# Nanobody variants against a DUF6265 domain-containing protein from Sphingomonadales

Target: MTHPAPAQTVEGLGWLAGDWAELRGELLTEESWMPPRGGMLIGMNRAGTAERVAMFEFMRIAAGEGGRLALHVQPRGAPASAFPATAFTQNSITFENAAHDYPQRIRYWREGEVLMAEISLADGSKPFRWRFERKR

Starting nanobody, numbered sequentially along the chain: QVQLQESGGGLVQAGGSLRLSCAASGTTFGPYLDGWYRQAPGKQREWVAGIFQNGSTFYADFVKGRFTISRDNAKNTVFLQMNSLKPEDTAVYYCNRKLLGRVVSPGPWGKGTQVTVSS

Modelled complex:
């Protein structure tokens, strides 16, 4: 007899929490996640330059009906797109929604002190990555 | 804020070449993905090729090997070099710029440029 692997709870996502930034030339991308609390992580990002914001997103990670974690993303406050979690380890999580044109897959993972974020198609093709360092 | 203008379409015989241009006016202050799409009468718009701000390129299977997407950052212009054109490539070609976050934000479309490939 086997049990399905238990869904990871938000309490295992403490490695995502913090204030993060990537500077690529003049392009500044910032992402912040509150520590997990009450079954939810709340996050946000914004991108632009030091002087101008081009875009922002509000985000949350929480278990939906059935206990499976999902990432919800509200670009510029628009209704959320939901990406159920499909894989996780001690320091990584993968969210997928094959119904989207792009992205279909959103990944976060740690490389030491760095937070990595990636969007892609479900098979990992057409990737775009952010390499975030903690803000001071 | 960004406006896009396609140009370079026209009538060409099968086997010929065209180079399409998409000039962006205005400033984009975030990571973006530019794409070429096409739409024949009565058909859905379909993706042709894409180029990320960082230069990585991707192509639809049906055009790989014949078309090349590229960008000139100084001119804020994206190009589609189309070689070995076939009558099936006849369509209005559009460019589009999307902003990248955890999801892709909708962005502006150009008005399109007609490509007609005769037998």

All structures and binding changes here are computed predictions rather than measurements.

## F29I and G101S

This pair of replacements is predicted to stabilize the complex. In CDR1, Phe29 lies against target Gly48, Thr49 and Arg52, while Ile29 keeps Thr49 and reaches Leu27. In CDR3, Gly101 only grazes the target, but serine rests on target Met55 and hydrogen-bonds to Glu57. The added hydroxyl plausibly helps, though neither replacement is tested alone. The variant becomes the parent.

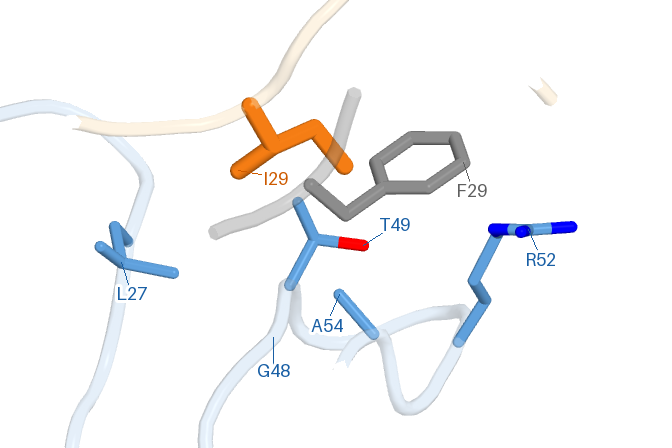
F29I near target Leu27, Gly48, Thr49 and Arg52, with the old side chain gray, the new one orange and target residues blue. Dashes in these pictures mark polar contacts in a single prediction; a bond that most other predictions lack is treated as absent in the text.

## F52L

The variant ranks lower, so the parent stays. Leucine at this CDR2 position touches target Tyr102 and Lys126 just as phenylalanine does, but neighboring contacts lapse, including that of binder Phe58 with target Leu121. The broader aromatic ring may support the surrounding patch better.

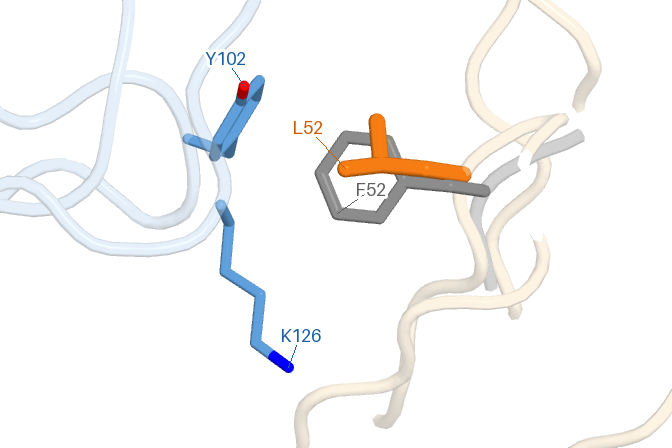
F52L beside target Tyr102 and Lys126.

## G30D and G107R

The predicted effect is strongly negative, and both are dropped. In the parent, CDR1 Gly30 brushes target Leu27 and CDR3 Gly107 has no consistent partner. The variant cannot be placed reliably on the target, so contacts cannot show whether either new charge or a change in loop shape is responsible.

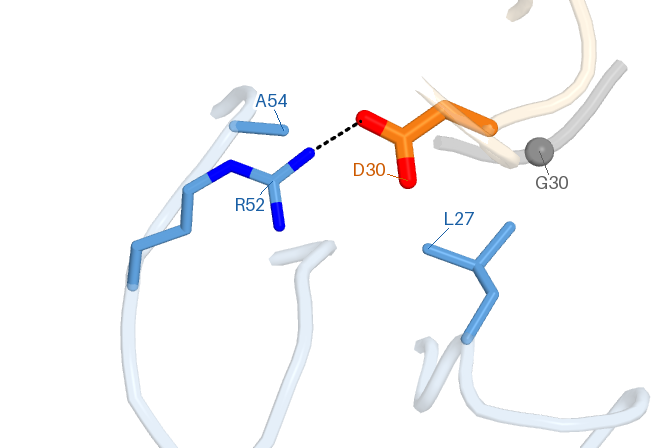
G30D with target Leu27, Arg52 and Ala54.

## T57A and R102L

Together these are predicted to be neutral, and the parent is kept. CDR2 Ala57 preserves threonine's backbone hydrogen bond to target Lys126. In CDR3, Leu102 gives up arginine's salt bridge to target Glu31 and hydrogen bond to Tyr108, but retains the backbone bond to Glu57 and packing against Met59, Val73 and Tyr108. This suggests that nonpolar contact can do without the charge here.

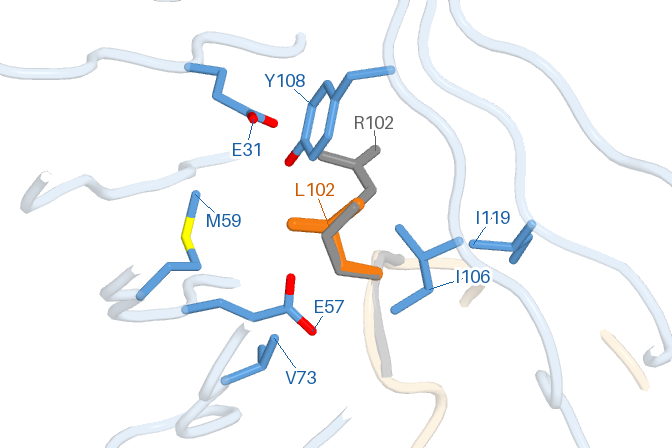
R102L among target Glu31, Glu57, Met59, Val73 and Tyr108.

## F52L and L99T

The modelled interaction gets much weaker, and neither replacement is kept. Binder Leu52 holds target Tyr102 but loses Lys126, while CDR3 position 99 trades target Ala54 for Met55. Since F52L alone costs less, the smaller, more polar threonine probably adds to the penalty.

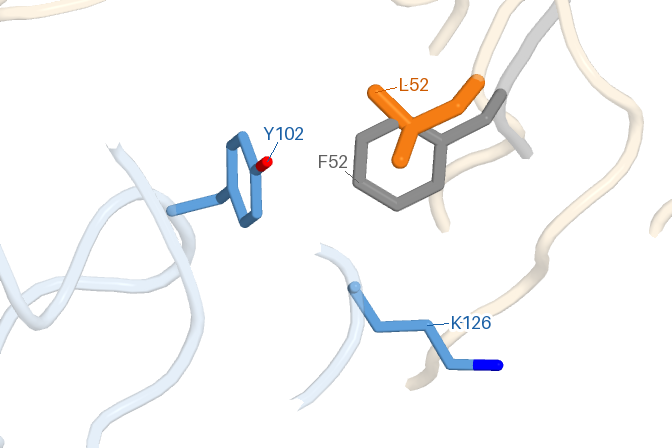
F52L, in the variant with L99T, near target Tyr102 and Lys126.

## F58I

This replacement is predicted to be beneficial, giving a new parent. CDR2 Phe58 contacts target Tyr102 and Leu121, whereas isoleucine contacts Tyr102 and Lys126. The compact side chain may fit better between the tyrosine ring and the lysine's hydrocarbon stem. The gain comes even though binder Ser56 and Thr57 lose their hydrogen bonds to that lysine.

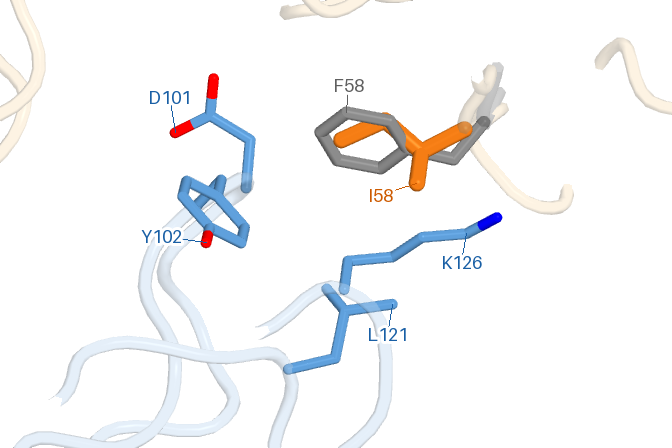
F58I with target Tyr102, Leu121 and Lys126.

## V103G

The variant ranks higher and becomes the parent. CDR3 Val103 sits against target Val73, Ser81 and Phe83; glycine surrenders that packing but keeps the backbone hydrogen bond to Glu57. Meanwhile, binder Leu99 gains contact with target Met55, and binder Ser101 packs against target Glu57. Removing the branched side chain may let the loop settle closer to this strand.

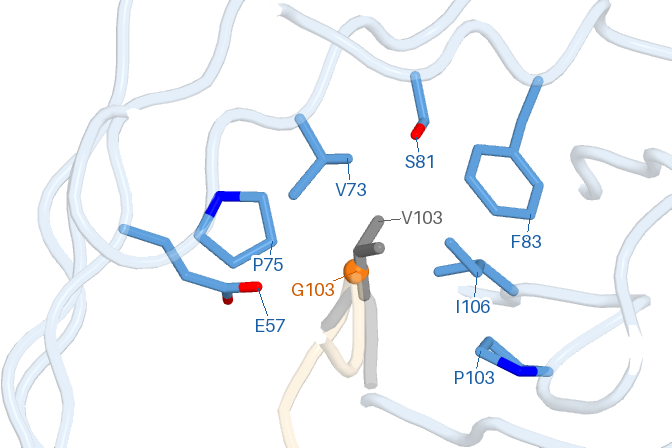
V103G near target Glu57, Val73, Ser81 and Phe83.

## P106D

The predicted effect is negligible, so proline stays. CDR3 Pro106 skims target Arg76, and aspartate lies against Pro75 and Ala78 without pairing with the arginine. Binder Tyr37 gains a hydrogen bond to target Asp101 as binder Lys98 loses its salt bridge there, changes that may cancel.

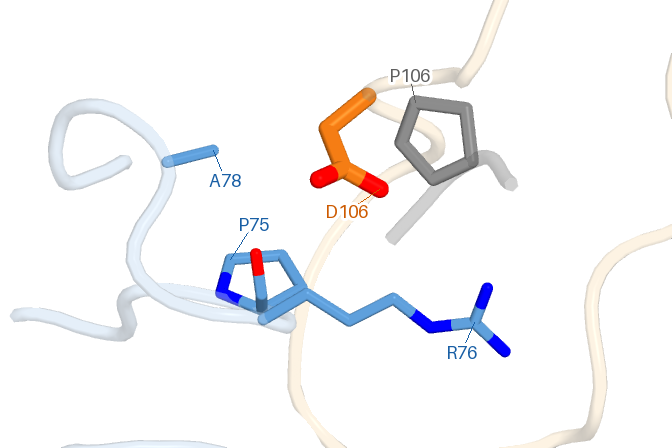
P106D near target Pro75, Arg76 and Ala78, with the old binder laid onto the new pose.

## L100W

Tryptophan is predicted to destabilize the complex markedly and is not kept. CDR3 Leu100 rests on target Phe128 and Trp130. The larger ring keeps Trp130 but leaves Phe128 for Leu27, Ala47 and Met55. Binder Arg102 also loses target Met59 and its hydrogen bond to Tyr108, though it gains a salt bridge to Glu57. The bulk appears to disturb the loop's seating.

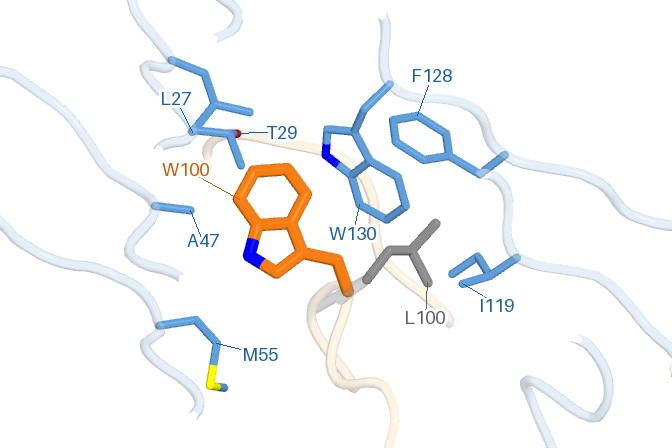
L100W among target Leu27, Ala47, Met55, Phe128 and Trp130.

## R102P

The modelled interaction gets weaker, and arginine is retained. Binder Pro102 touches target Ala117, Trp130 and Phe132, abandoning arginine's bonds to Glu31, Glu57 and Tyr108 and its packing against Met59 and Val73. Proline has no backbone NH to donate. Because leucine also lacks the salt bridge yet appears tolerated, the missing backbone bond and displaced packing are likelier causes.

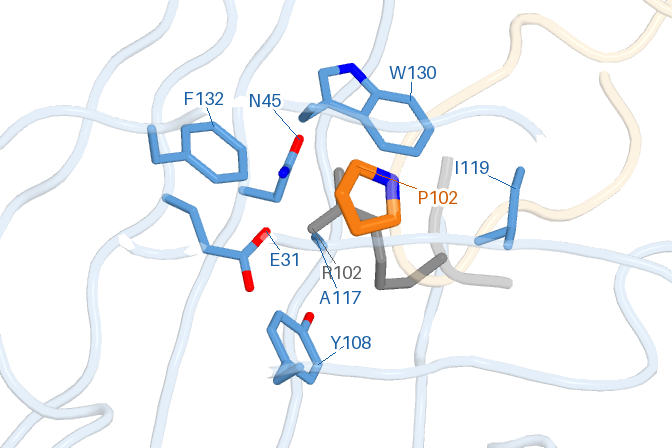
R102P with target Glu31, Tyr108, Ala117, Trp130 and Phe132.

## L100T

This replacement is predicted to be strongly deleterious, leaving the parent unchanged. Binder Thr100 hardly reaches target Phe128 and Trp130, which leucine covers, and binder Arg102 loses target Met59. Threonine is probably too short and polar for this aromatic patch. With the tryptophan result, this points to a need for a medium-sized hydrophobic side chain.

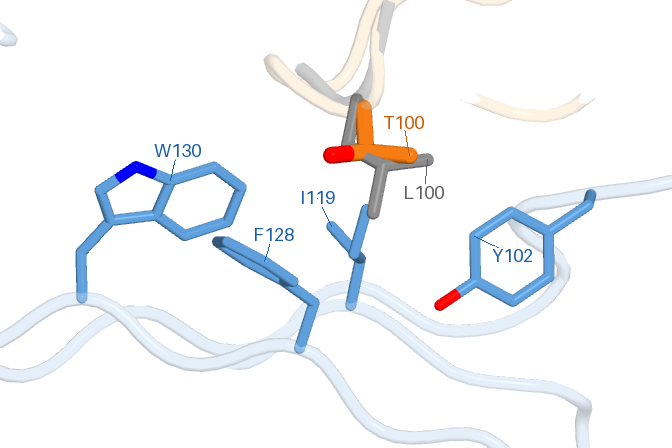
L100T beside target Ile119, Phe128 and Trp130.

## G30Q and P106D

The variant ranks about level with the parent and is not adopted. Binder Gln30 reaches target Met55, which glycine does not, while binder Asp106, like proline, only brushes target Arg76. Position 30 apparently has room for a side chain, though the extra contact brings no evident gain.

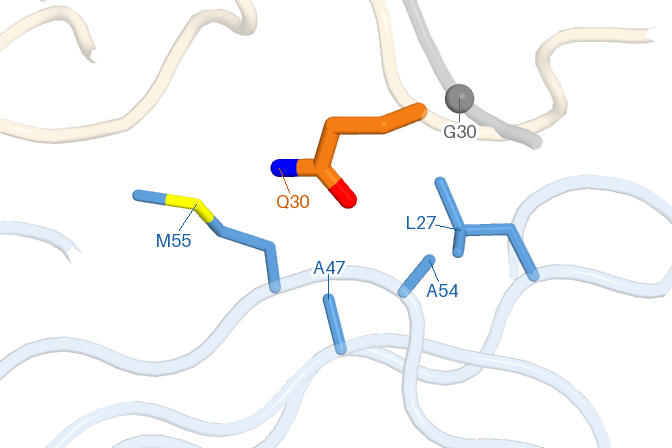
G30Q near target Leu27, Ala47, Ala54 and Met55.

## P31R

The predicted effect is sharply negative, so proline remains. CDR1 Pro31 lies against target Phe128, whereas arginine finds no lasting partner. The whole nanobody shifts, separating binder Ile29 from target Thr49 and binder Leu33 from target Tyr102. Proline may both shape the loop and offer the aromatic ring a nonpolar surface that a flexible, charged residue cannot match.

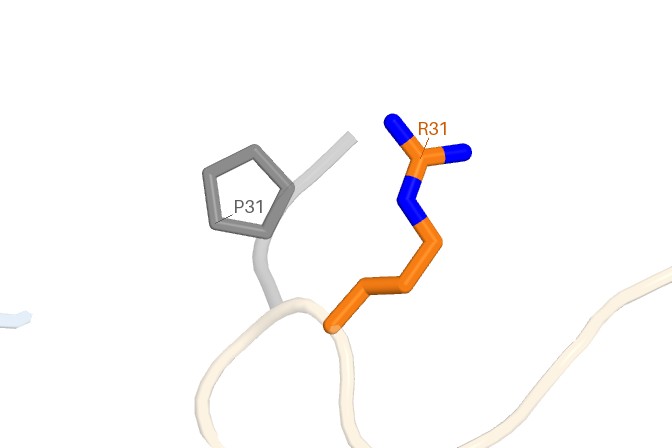
P31R, with the old binder laid onto the new pose and no target residue close enough to draw.

## G30L and S56Q

The modelled interaction is essentially unchanged, and the parent stands. Unlike glycine, binder Leu30 spreads over target Leu27, Ala47, Ala54 and Met55, while CDR2 Gln56 touches target Lys126 as serine does. Binder Leu99 loses target Ala54, so the new packing may partly displace existing contact.

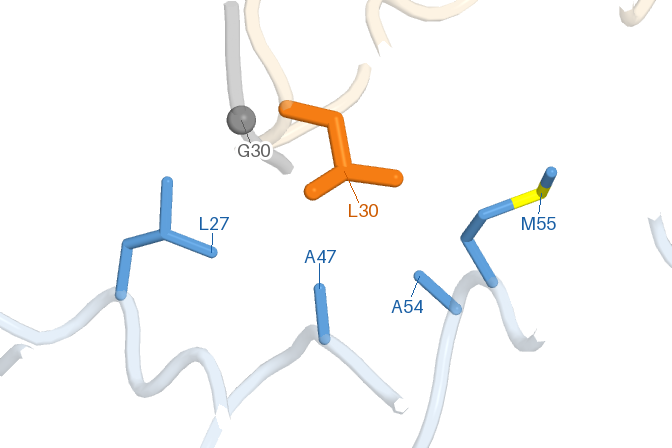
G30L among target Leu27, Ala47, Ala54 and Met55.

## S56I and R102F

This variant ranks far lower and is set aside. In the parent, binder Ser56 touches target Lys126, and binder Arg102 reaches Glu31 across a largely hydrophobic patch. No dependable pose emerges for the variant, so contacts do not explain the loss, and neither replacement can be singled out.

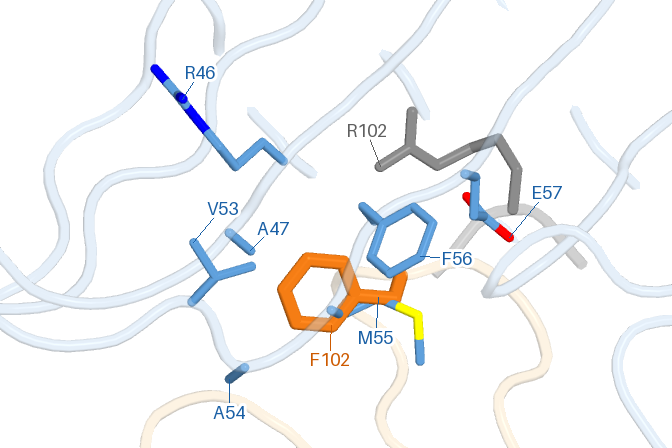
R102F laid onto the parent's pose, with target Ala47, Met55, Phe56 and Glu57.

## I29P and R102Y

The pair is predicted to be neutral and is not carried forward. Binder Pro29 keeps isoleucine's contacts with target Thr49 and Ala54 and adds Leu27. Binder Tyr102 replaces the salt bridge with a hydrogen bond to target Glu31, preserves the bonds to Glu57 and Tyr108, and extends the packing to Ala117 and Ile119. A ring tipped with a hydroxyl seems able to fill arginine's role.

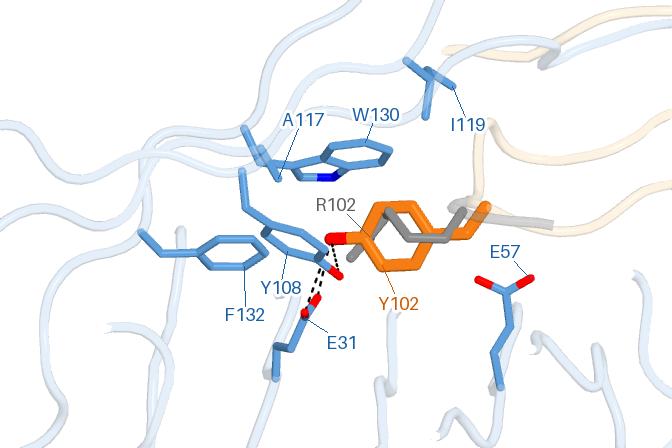
R102Y with target Glu31, Glu57, Tyr108, Ile119 and Trp130.

## The resulting design and the target's preferences

The best design carries F29I, F58I, G101S and V103G. It ranks far above the start, with a confidently predicted interface.

Final sequence: QVQLQESGGGLVQAGGSLRLSCAASGTTIGPYLDGWYRQAPGKQREWVAGIFQNGSTIYADFVKGRFTISRDNAKNTVFLQMNSLKPEDTAVYYCNRKLLSRGVSPGPWGKGTQVTVSS

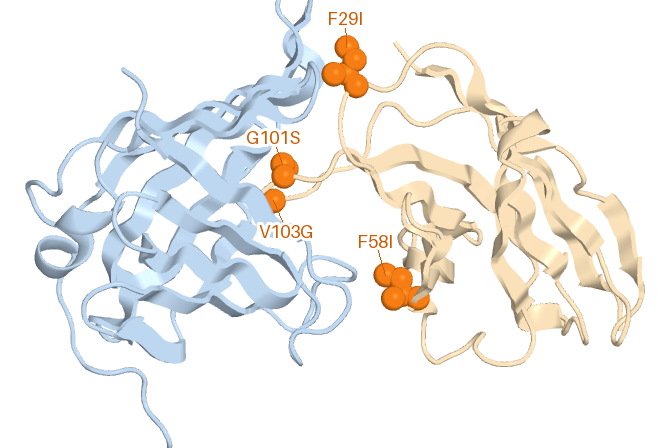
The final complex, with the target pale blue, the binder pale orange and side chains that differ from the start as orange spheres.

The predictions favor a CDR3 seated closely on the target's strands. Binder Leu99 covers target Ala54 and Met55, and Leu100 suits target Phe128 and Trp130. Binder Ser101 and the backbone at 102 and 103 hydrogen-bond to target Glu57, with glycine preferred to valine at 103. Binder position 102 appears to need that backbone bond and packing against target Met59, Val73 and Tyr108 more than a charge: arginine, leucine and tyrosine all occur in comparably ranked designs.

Around this core, the models favor binder Phe52 and Ile58 against target Tyr102 and Lys126, Pro31 against target Phe128, and a compact nonpolar residue at 29 beside target Thr49. Extra contacts from binder positions 30 and 106 bring no predicted gain.

The predictions argue against tryptophan or threonine at binder position 100, proline at 102, arginine at 31, leucine at 52 and probably threonine at 99. They also disfavor G30D with G107R and S56I with R102F, although the responsible member of each pair is unknown.